# Reshaping a nanobody's interface with an HTH asnC-type protein

The target is an HTH asnC-type domain-containing protein from an uncultured Chloroflexota bacterium.

Target sequence: MSSALTPAPPLEPTPAKPRVLDERDARVLALLRERGAAPVMDVAKAIGVNPPAARAALSRLRLRGLVFLAGTAPRGARWGEGGPAVIWEAVPQESE

Starting nanobody, numbered sequentially like the target: EVQLVESGGGLVQAGGSLRLSCVASGIDIADTAMAWYRQPPGNERDWVATIYEELIKYADSVKGRFTVSRDNAKNTLYLQMNSLEPEDTATYYCWDEDYDIWGQGTLVTVSS

The two are predicted to dock like this:
Amino acid sequence: MSSALTPAPPLEPTPAKPRVLDERDARVLALLRERGAAPVMDVAKAIGVNPPAARAALSRLRLRGLVFLAGTAPRGARWGEGGPAVIWEAVPQESE
Amino acid sequence: EVQLVESGGGLVQAGGSLRLSCVASGIDIADTAMAWYRQPPGNERDWVATIYEELIKYADSVKGRFTVSRDNAKNTLYLQMNSLEPEDTATYYCWDEDYDIWGQGTLVTVSS
């Protein structure tokens, strides 16, 4: 559980099942919340893992309802031959 | 070693249909994003369709005529192409997002 910094009145939030994410999954979620939607290759590069490992973390977060598939977007010029990447985005946190 | 092998291309009359296959090895296609591309003669590769789980997207030029699907038990990605037009003539490639790997391509020629 997360989300327990001080507030006196509101309760809430929401999280994950189980309540505690493993360390890699937590880093991926924080990354998406901080930087916004991203493809798996950007997530992998940012947290220092290979793309399948990043996809596995994203999939676990998706099963918990913490991220979603936001669609596809073109890659940058460096990836002009590749197709639009699948874009992952964190589910907005409620009441914040 | 990851490999993708396309098949099913050939010569077809305008208005006809073909189904392309892409057999993967070294990866589980259920766990990765896959796409179809095509390269018309003398042109760049163009994106055709992407599939990842329930997310399926198509290029506007093929929407309604092409359908991507997969058979996870055979580790095979399909592209069903209907109402083919001469402009669909191209070499068709499958692509895997996680490894950035392409197949060798299969040629589709649509005659008018």

All structures and outcomes described here are model predictions, not experimental results.

## The CDR2 and CDR3 surfaces

The first variant, Y52W+E54D+L55I+D100N, is a much poorer predicted binder than the starting nanobody. In the starting CDR2, Y52 lies against target R55, L69, V86 and W88, E54 forms a salt bridge with target R62, and L55 rests on target G71 and V86. D100, in CDR3, only grazes target W79. The variant cannot be placed reliably on the target. A larger ring, a shorter acid or altered branching could each spoil the fit, but their effects cannot be separated.

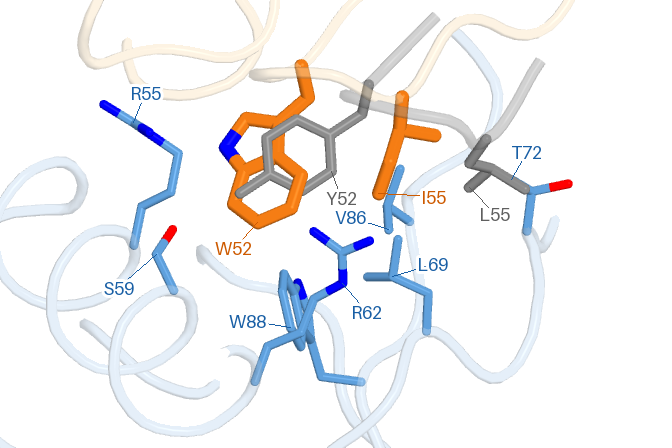
Y52W and L55I near target R55, L69, V86 and W88, with old side chains in gray, new ones in orange and target residues in blue. Here and below, any dashes link polar atoms that lie close in one sampled model; the text goes by what most predictions agree on, which may be fewer bonds.

With E97M+D98V in CDR3, predicted affinity decreases sharply. Both original acids form salt bridges with target R55. E97 also contacts target A85 and hydrogen-bonds to the backbone of target V86, while D98 lies against target P51 and P52. Hydrophobic side chains cannot balance the arginine's charge, which may be why no dependable binding mode emerges.

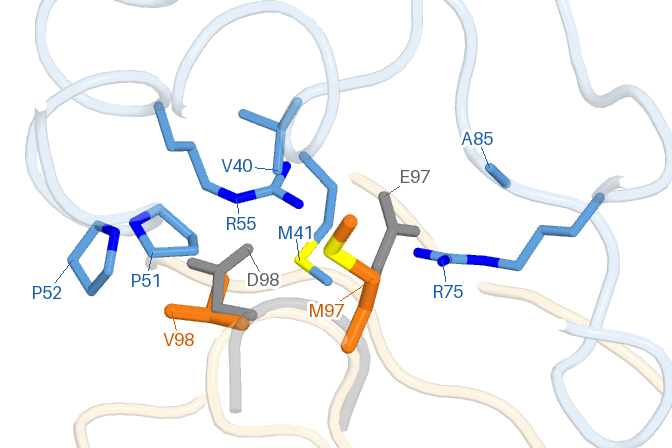
E97M and D98V, laid onto the parent's pose, near target P51, P52, R55 and A85.

A33I+Y52M is disfavored by the calculation. The small A33 in CDR1 only brushes target R55 and V86, next to the patch covered by the binder's Y52. Isoleucine adds bulk and methionine exchanges a flat ring for a flexible chain. The variant's placement is uncertain, and either replacement could be responsible.

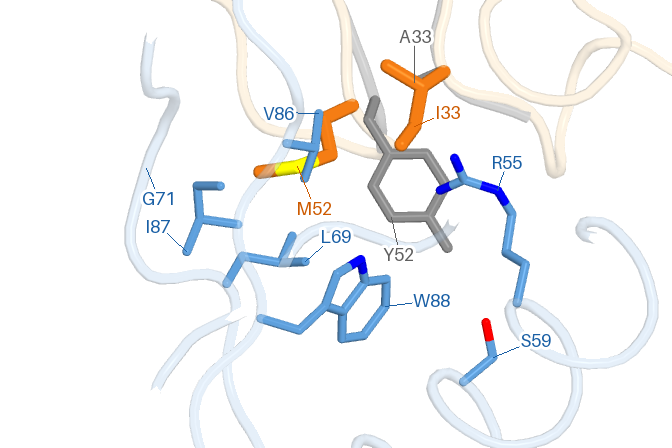
A33I and Y52M, laid onto the parent's pose, near target R55, L69, V86 and W88.

Computed binding goes down steeply with D98Q alone. Glutamine remains polar, but it is longer than aspartate and has no charge for a salt bridge with target R55. The complex is no longer modelled with confidence, suggesting that a short acid suits this CDR3 site beside target P51 and P52.

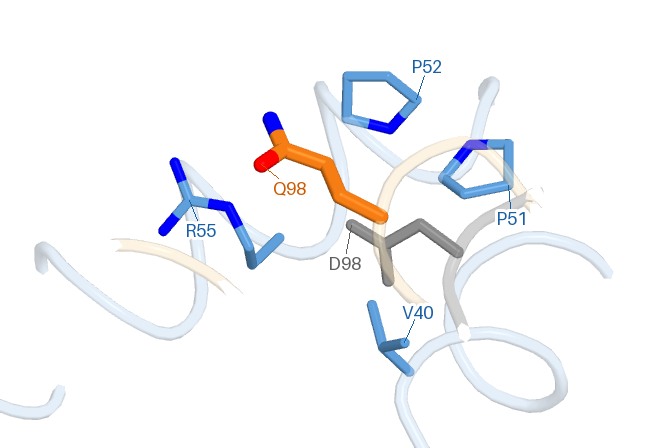
D98Q near target V40, P51, P52 and R55.

A33V+E54Y leaves predicted affinity about the same. Valine turns a glancing CDR1 contact into packing against target V86, while the CDR2 tyrosine gives up the salt bridge with target R62 and finds no lasting partner. A gain may offset a loss, or both may matter little. The starting nanobody remains the parent sequence.

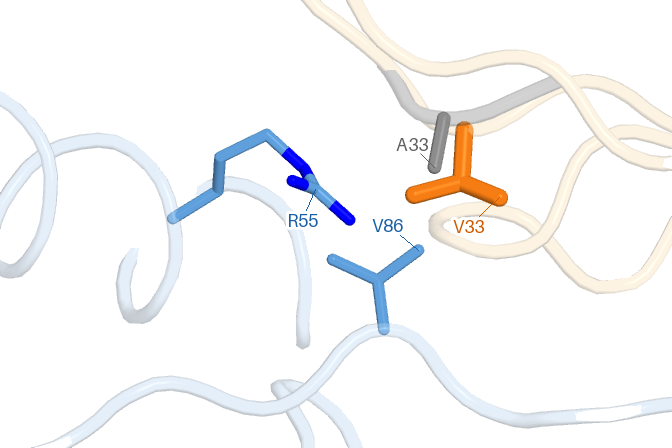
A33V near target R55 and V86.

## Around target P84 and V86

T50F, in CDR2, is a far better predicted binder. Threonine makes only faint contact with target T72, P84 and V86, whereas phenylalanine settles against the proline and valine. The ring probably fills spare room over these nonpolar side chains, outweighing the contact that the binder's L55 loses with target G71. This variant becomes the parent sequence.

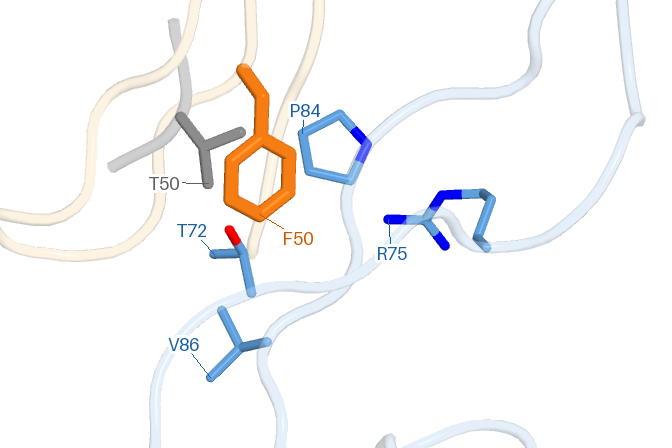
T50F near target T72, R75, P84 and V86.

Adding A33R makes predicted affinity decrease greatly. The parent's alanine sits just within reach of target R55, and the variant has no well-defined position on the target. A long, positive CDR1 side chain may be crowded here, or repelled by the target's arginine.

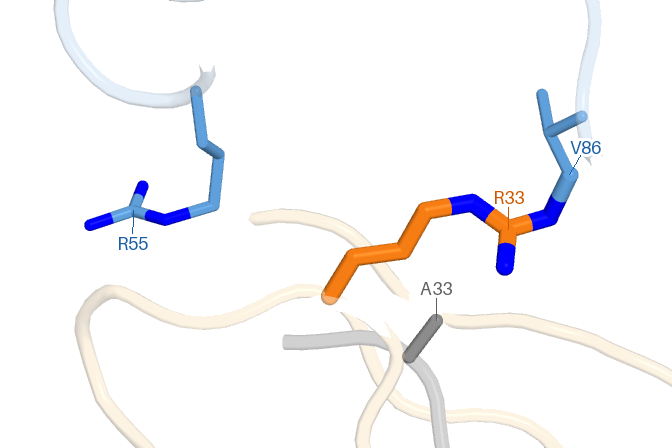
A33R near target R55 and V86.

A33R+Y52E is favored by the calculation and becomes the parent sequence. The nanobody shifts on the target. R33, replacing the lightly engaged alanine, hydrogen-bonds to the backbone of target G82 and P84, despite approaching the like charge of target R75. In CDR2, E52 keeps the tyrosine's contacts with target R55 and V86, trades its hydrogen bond to that arginine for a salt bridge, and gives up target L69 and W88.

The binder's E53 also gains a salt bridge with target R55, and framework residues Y37 and W47 reach the target's R78 backbone and A77, respectively. The binder's K57 leaves target T72, and its W95 leaves target R75. Since A33R alone is strongly disfavored, the glutamate appears to supply the room or countercharge that the arginine needs. Y52E is not tested alone.

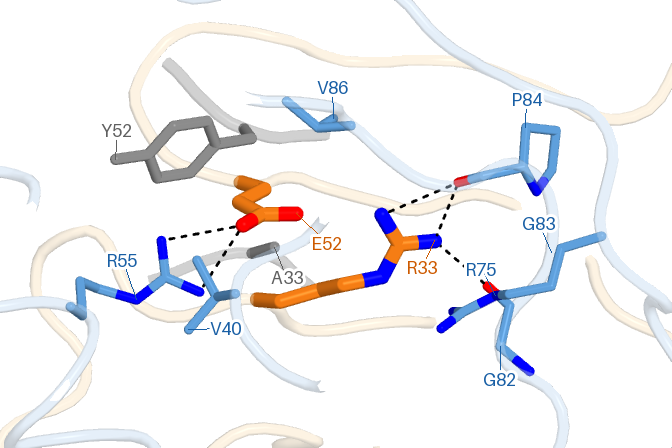
A33R and Y52E near target R55, R75, G82, G83, P84 and V86.

## Where CDR1 meets CDR2

The calculation strongly disfavors T32I+E53D. T32, in CDR1, only skims target R55, but E53, in CDR2, forms salt bridges with target R55 and R62 and lies against target L69 and W88. Aspartate keeps the charge but may be too short to span these partners. The variant cannot be positioned reliably, and the bulkier isoleucine may share the blame.

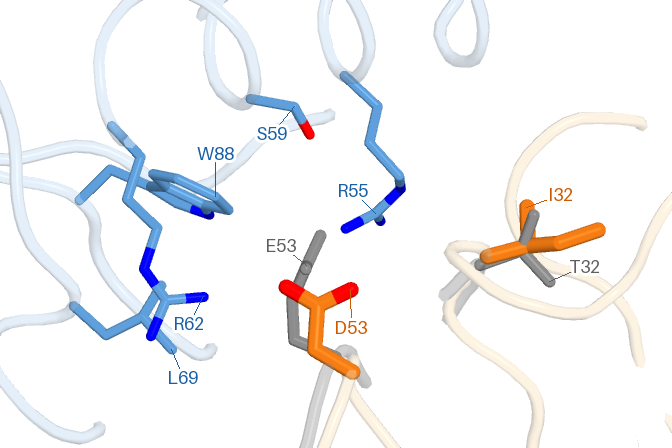
T32I and E53D, laid onto the parent's pose, near target R55, R62, L69 and W88.

Computed binding goes up with A30D+T32N+F50T+L55F, which becomes the parent sequence. In CDR1, D30 comes within grazing distance of target R55, where alanine had no regular partner, and N32 stays as peripheral as threonine. In CDR2, the restored T50 exchanges ring packing against target P84 and V86 for a hydrogen bond to the target's G82 backbone. F55 extends the leucine's contact with target V86 to target L69 and T72.

Elsewhere, the binder's R33 now rests against target R75, its W47 against target G82, and its E52 hydrogen-bonds to the target's V86 backbone. Framework Y37 loses backbone hydrogen bonds to target R78 and G82, and framework R45 leaves target W79. The new ring at binder position 55 may make the one at 50 dispensable, but no single replacement can be credited.

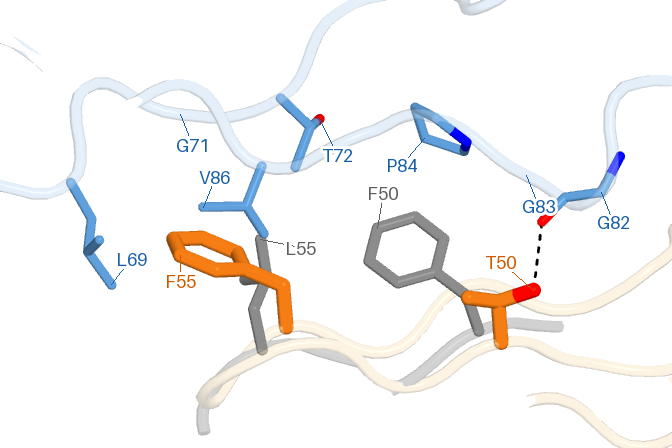
F50T and L55F near target L69, T72, G82, P84 and V86.

## The target's prolines and arginines

Y99K, in CDR3, is a poorer predicted binder. Lysine still contacts target P52, as tyrosine does, but the binder's neighboring D98 loses its contact with that proline. An aromatic ring probably offers proline a better surface, and extra positive charge may be unwelcome on this arginine-rich face.

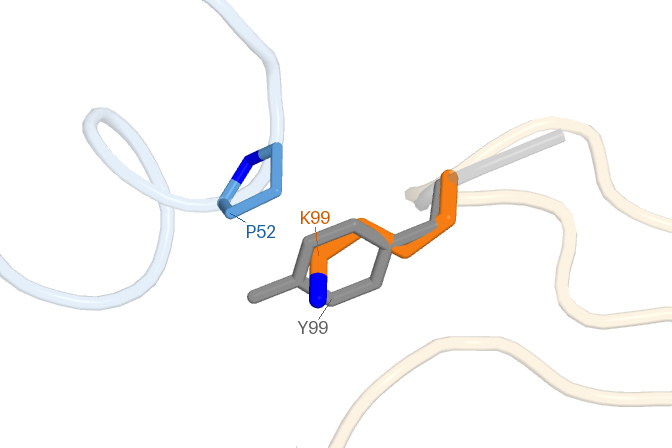
Y99K beside target P52.

Predicted affinity decreases markedly for R33L+E54R+D98E+Y99F. Leucine cannot make the hydrogen bonds from the binder's R33 to the backbone of target G82, G83 and P84, and arginine at CDR2 position 54 reverses the charge facing target R62. In CDR3, the acid paired with target R55 grows longer, and the ring against target P52 loses its hydroxyl. No trustworthy complex results, so these possible costs cannot be ranked.

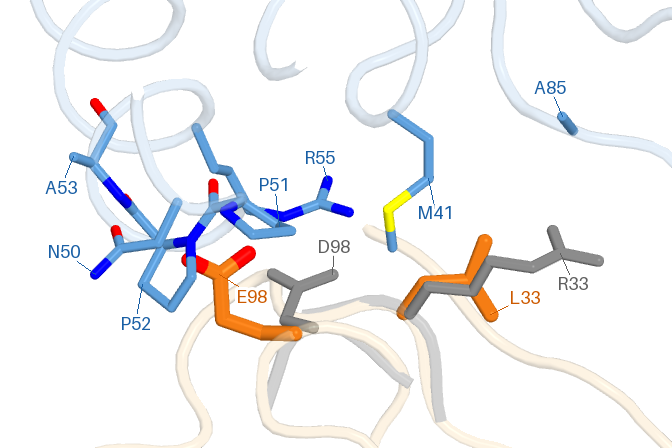
R33L and D98E, laid onto the parent's pose, near target M41, P51, P52 and R55.

K57V makes no appreciable difference to computed binding, and the parent sequence is kept. Both lysine and valine at this CDR2 position lean on target P84. The contact apparently needs only some hydrocarbon surface, with little role for the charge.

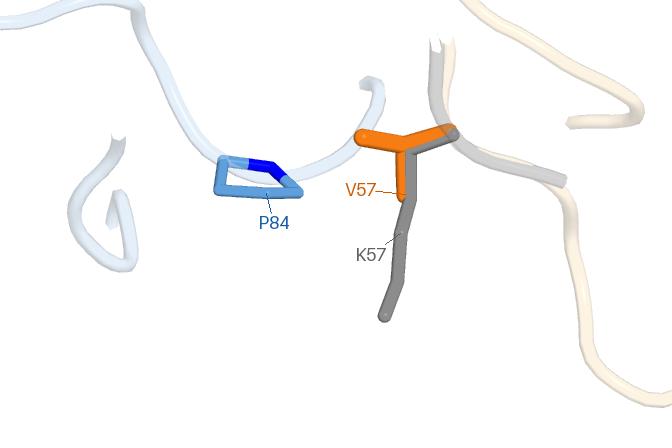
K57V beside target P84.

Predicted affinity also holds roughly steady with D31S, which is not carried forward. This CDR1 residue hydrogen-bonds to target R55 through its own backbone, and serine does the same. That likely explains why this acid can be removed at little cost.

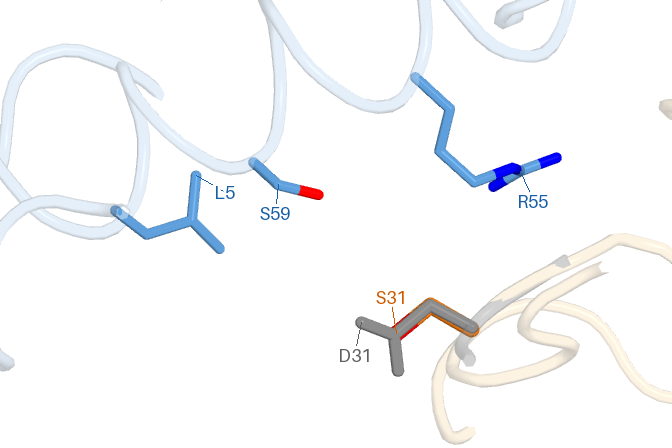
D31S near target L5, R55 and S59.

R33L alone is a much poorer predicted binder. Leucine keeps the contact with target R75 and removes the like-charge pairing, but it cannot hydrogen-bond to the backbone of target G82, G83 and P84. The binder's T50 also loses its bond to target G82, and its D98 loses touch with target P52. Holding this glycine-rich target loop seems to be worth more than relieving the repulsion.

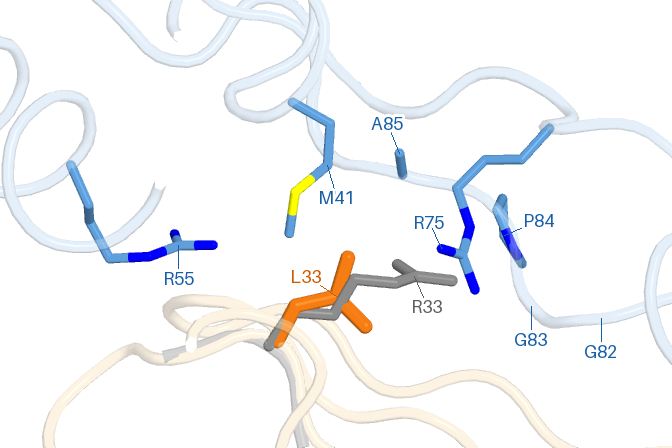
R33L near target R75, G82, G83 and P84.

Computed binding goes down substantially with E97Y. In the current parent sequence, this CDR3 glutamate lies against target M41 and forms a salt bridge with target R75. Tyrosine preserves only the methionine contact, and the binder's R33 parts from target R75. The acid plausibly lets the two arginines sit close together by offsetting their charges.

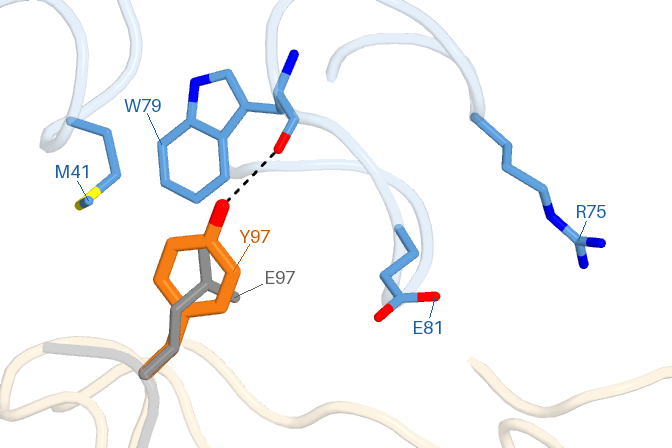
E97Y near target M41, R75, W79 and E81.

T50V+E52M+E53T+F55Y, all in CDR2, is heavily disfavored by the calculation. Valine lacks the hydroxyl that T50 can offer the target's G82 backbone. Methionine and threonine remove acids that pair with target R55 and, for E53, target R62. Tyrosine adds a polar group to the ring lying on target L69, T72 and V86. The variant's binding mode is unresolved, and the lost salt bridges are a likely but unproven cause.

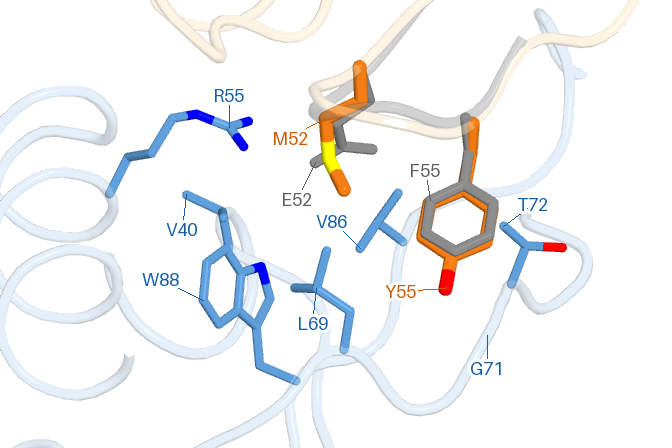
E52M and F55Y, laid onto the parent's pose, near target R55, L69, T72 and V86.

## The whole interface

The best design overall carries A30D+T32N+A33R+Y52E+L55F, with position 50 back at its original threonine. It is a far better predicted binder than the starting nanobody, and its interface is modelled with confidence.

Final sequence: EVQLVESGGGLVQAGGSLRLSCVASGIDIDDNRMAWYRQPPGNERDWVATIEEEFIKYADSVKGRFTVSRDNAKNTLYLQMNSLEPEDTATYYCWDEDYDIWGQGTLVTVSS

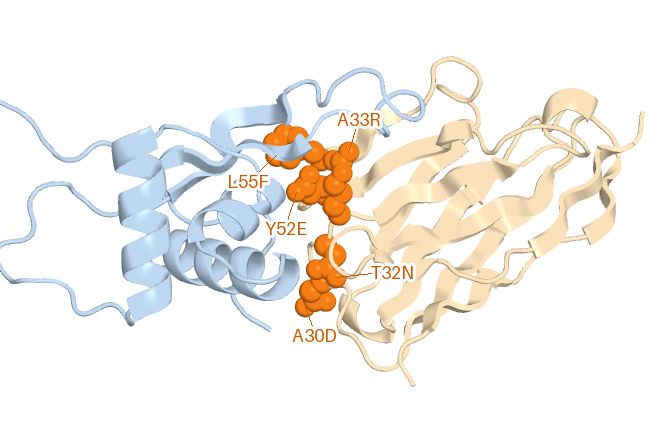
The final complex, with the target in pale blue, the binder in pale orange and side chains that differ from the start as orange spheres.

The predictions favor a binder that meets this target's arginines with acids. The binder's E52, E53 and D98 surround target R55, its E53 and E54 face target R62, and its E97 pairs with target R75. The evidence is clearest for D98 and E97, where single neutral replacements are very costly, while E54 appears more negotiable.

They also favor hydrogen bonds to the target's G82–P84 backbone, supplied by the binder's R33, T50 and framework W47. Arginine at position 33 is favored only in designs that also carry E52. An aromatic ring suits the nonpolar surface around target V86, either from binder position 50 in the earlier pose or from position 55 in the final combination. Tyrosine is preferred to lysine at binder position 99, against target P52, while positions 31 and 57 tolerate the smaller, neutral residues tried.

The calculations argue against neutralizing the binder's CDR3 acids, stripping several polar groups from its CDR2 at once, introducing R33 beside Y52, or exchanging an established R33 for a hydrophobic side chain.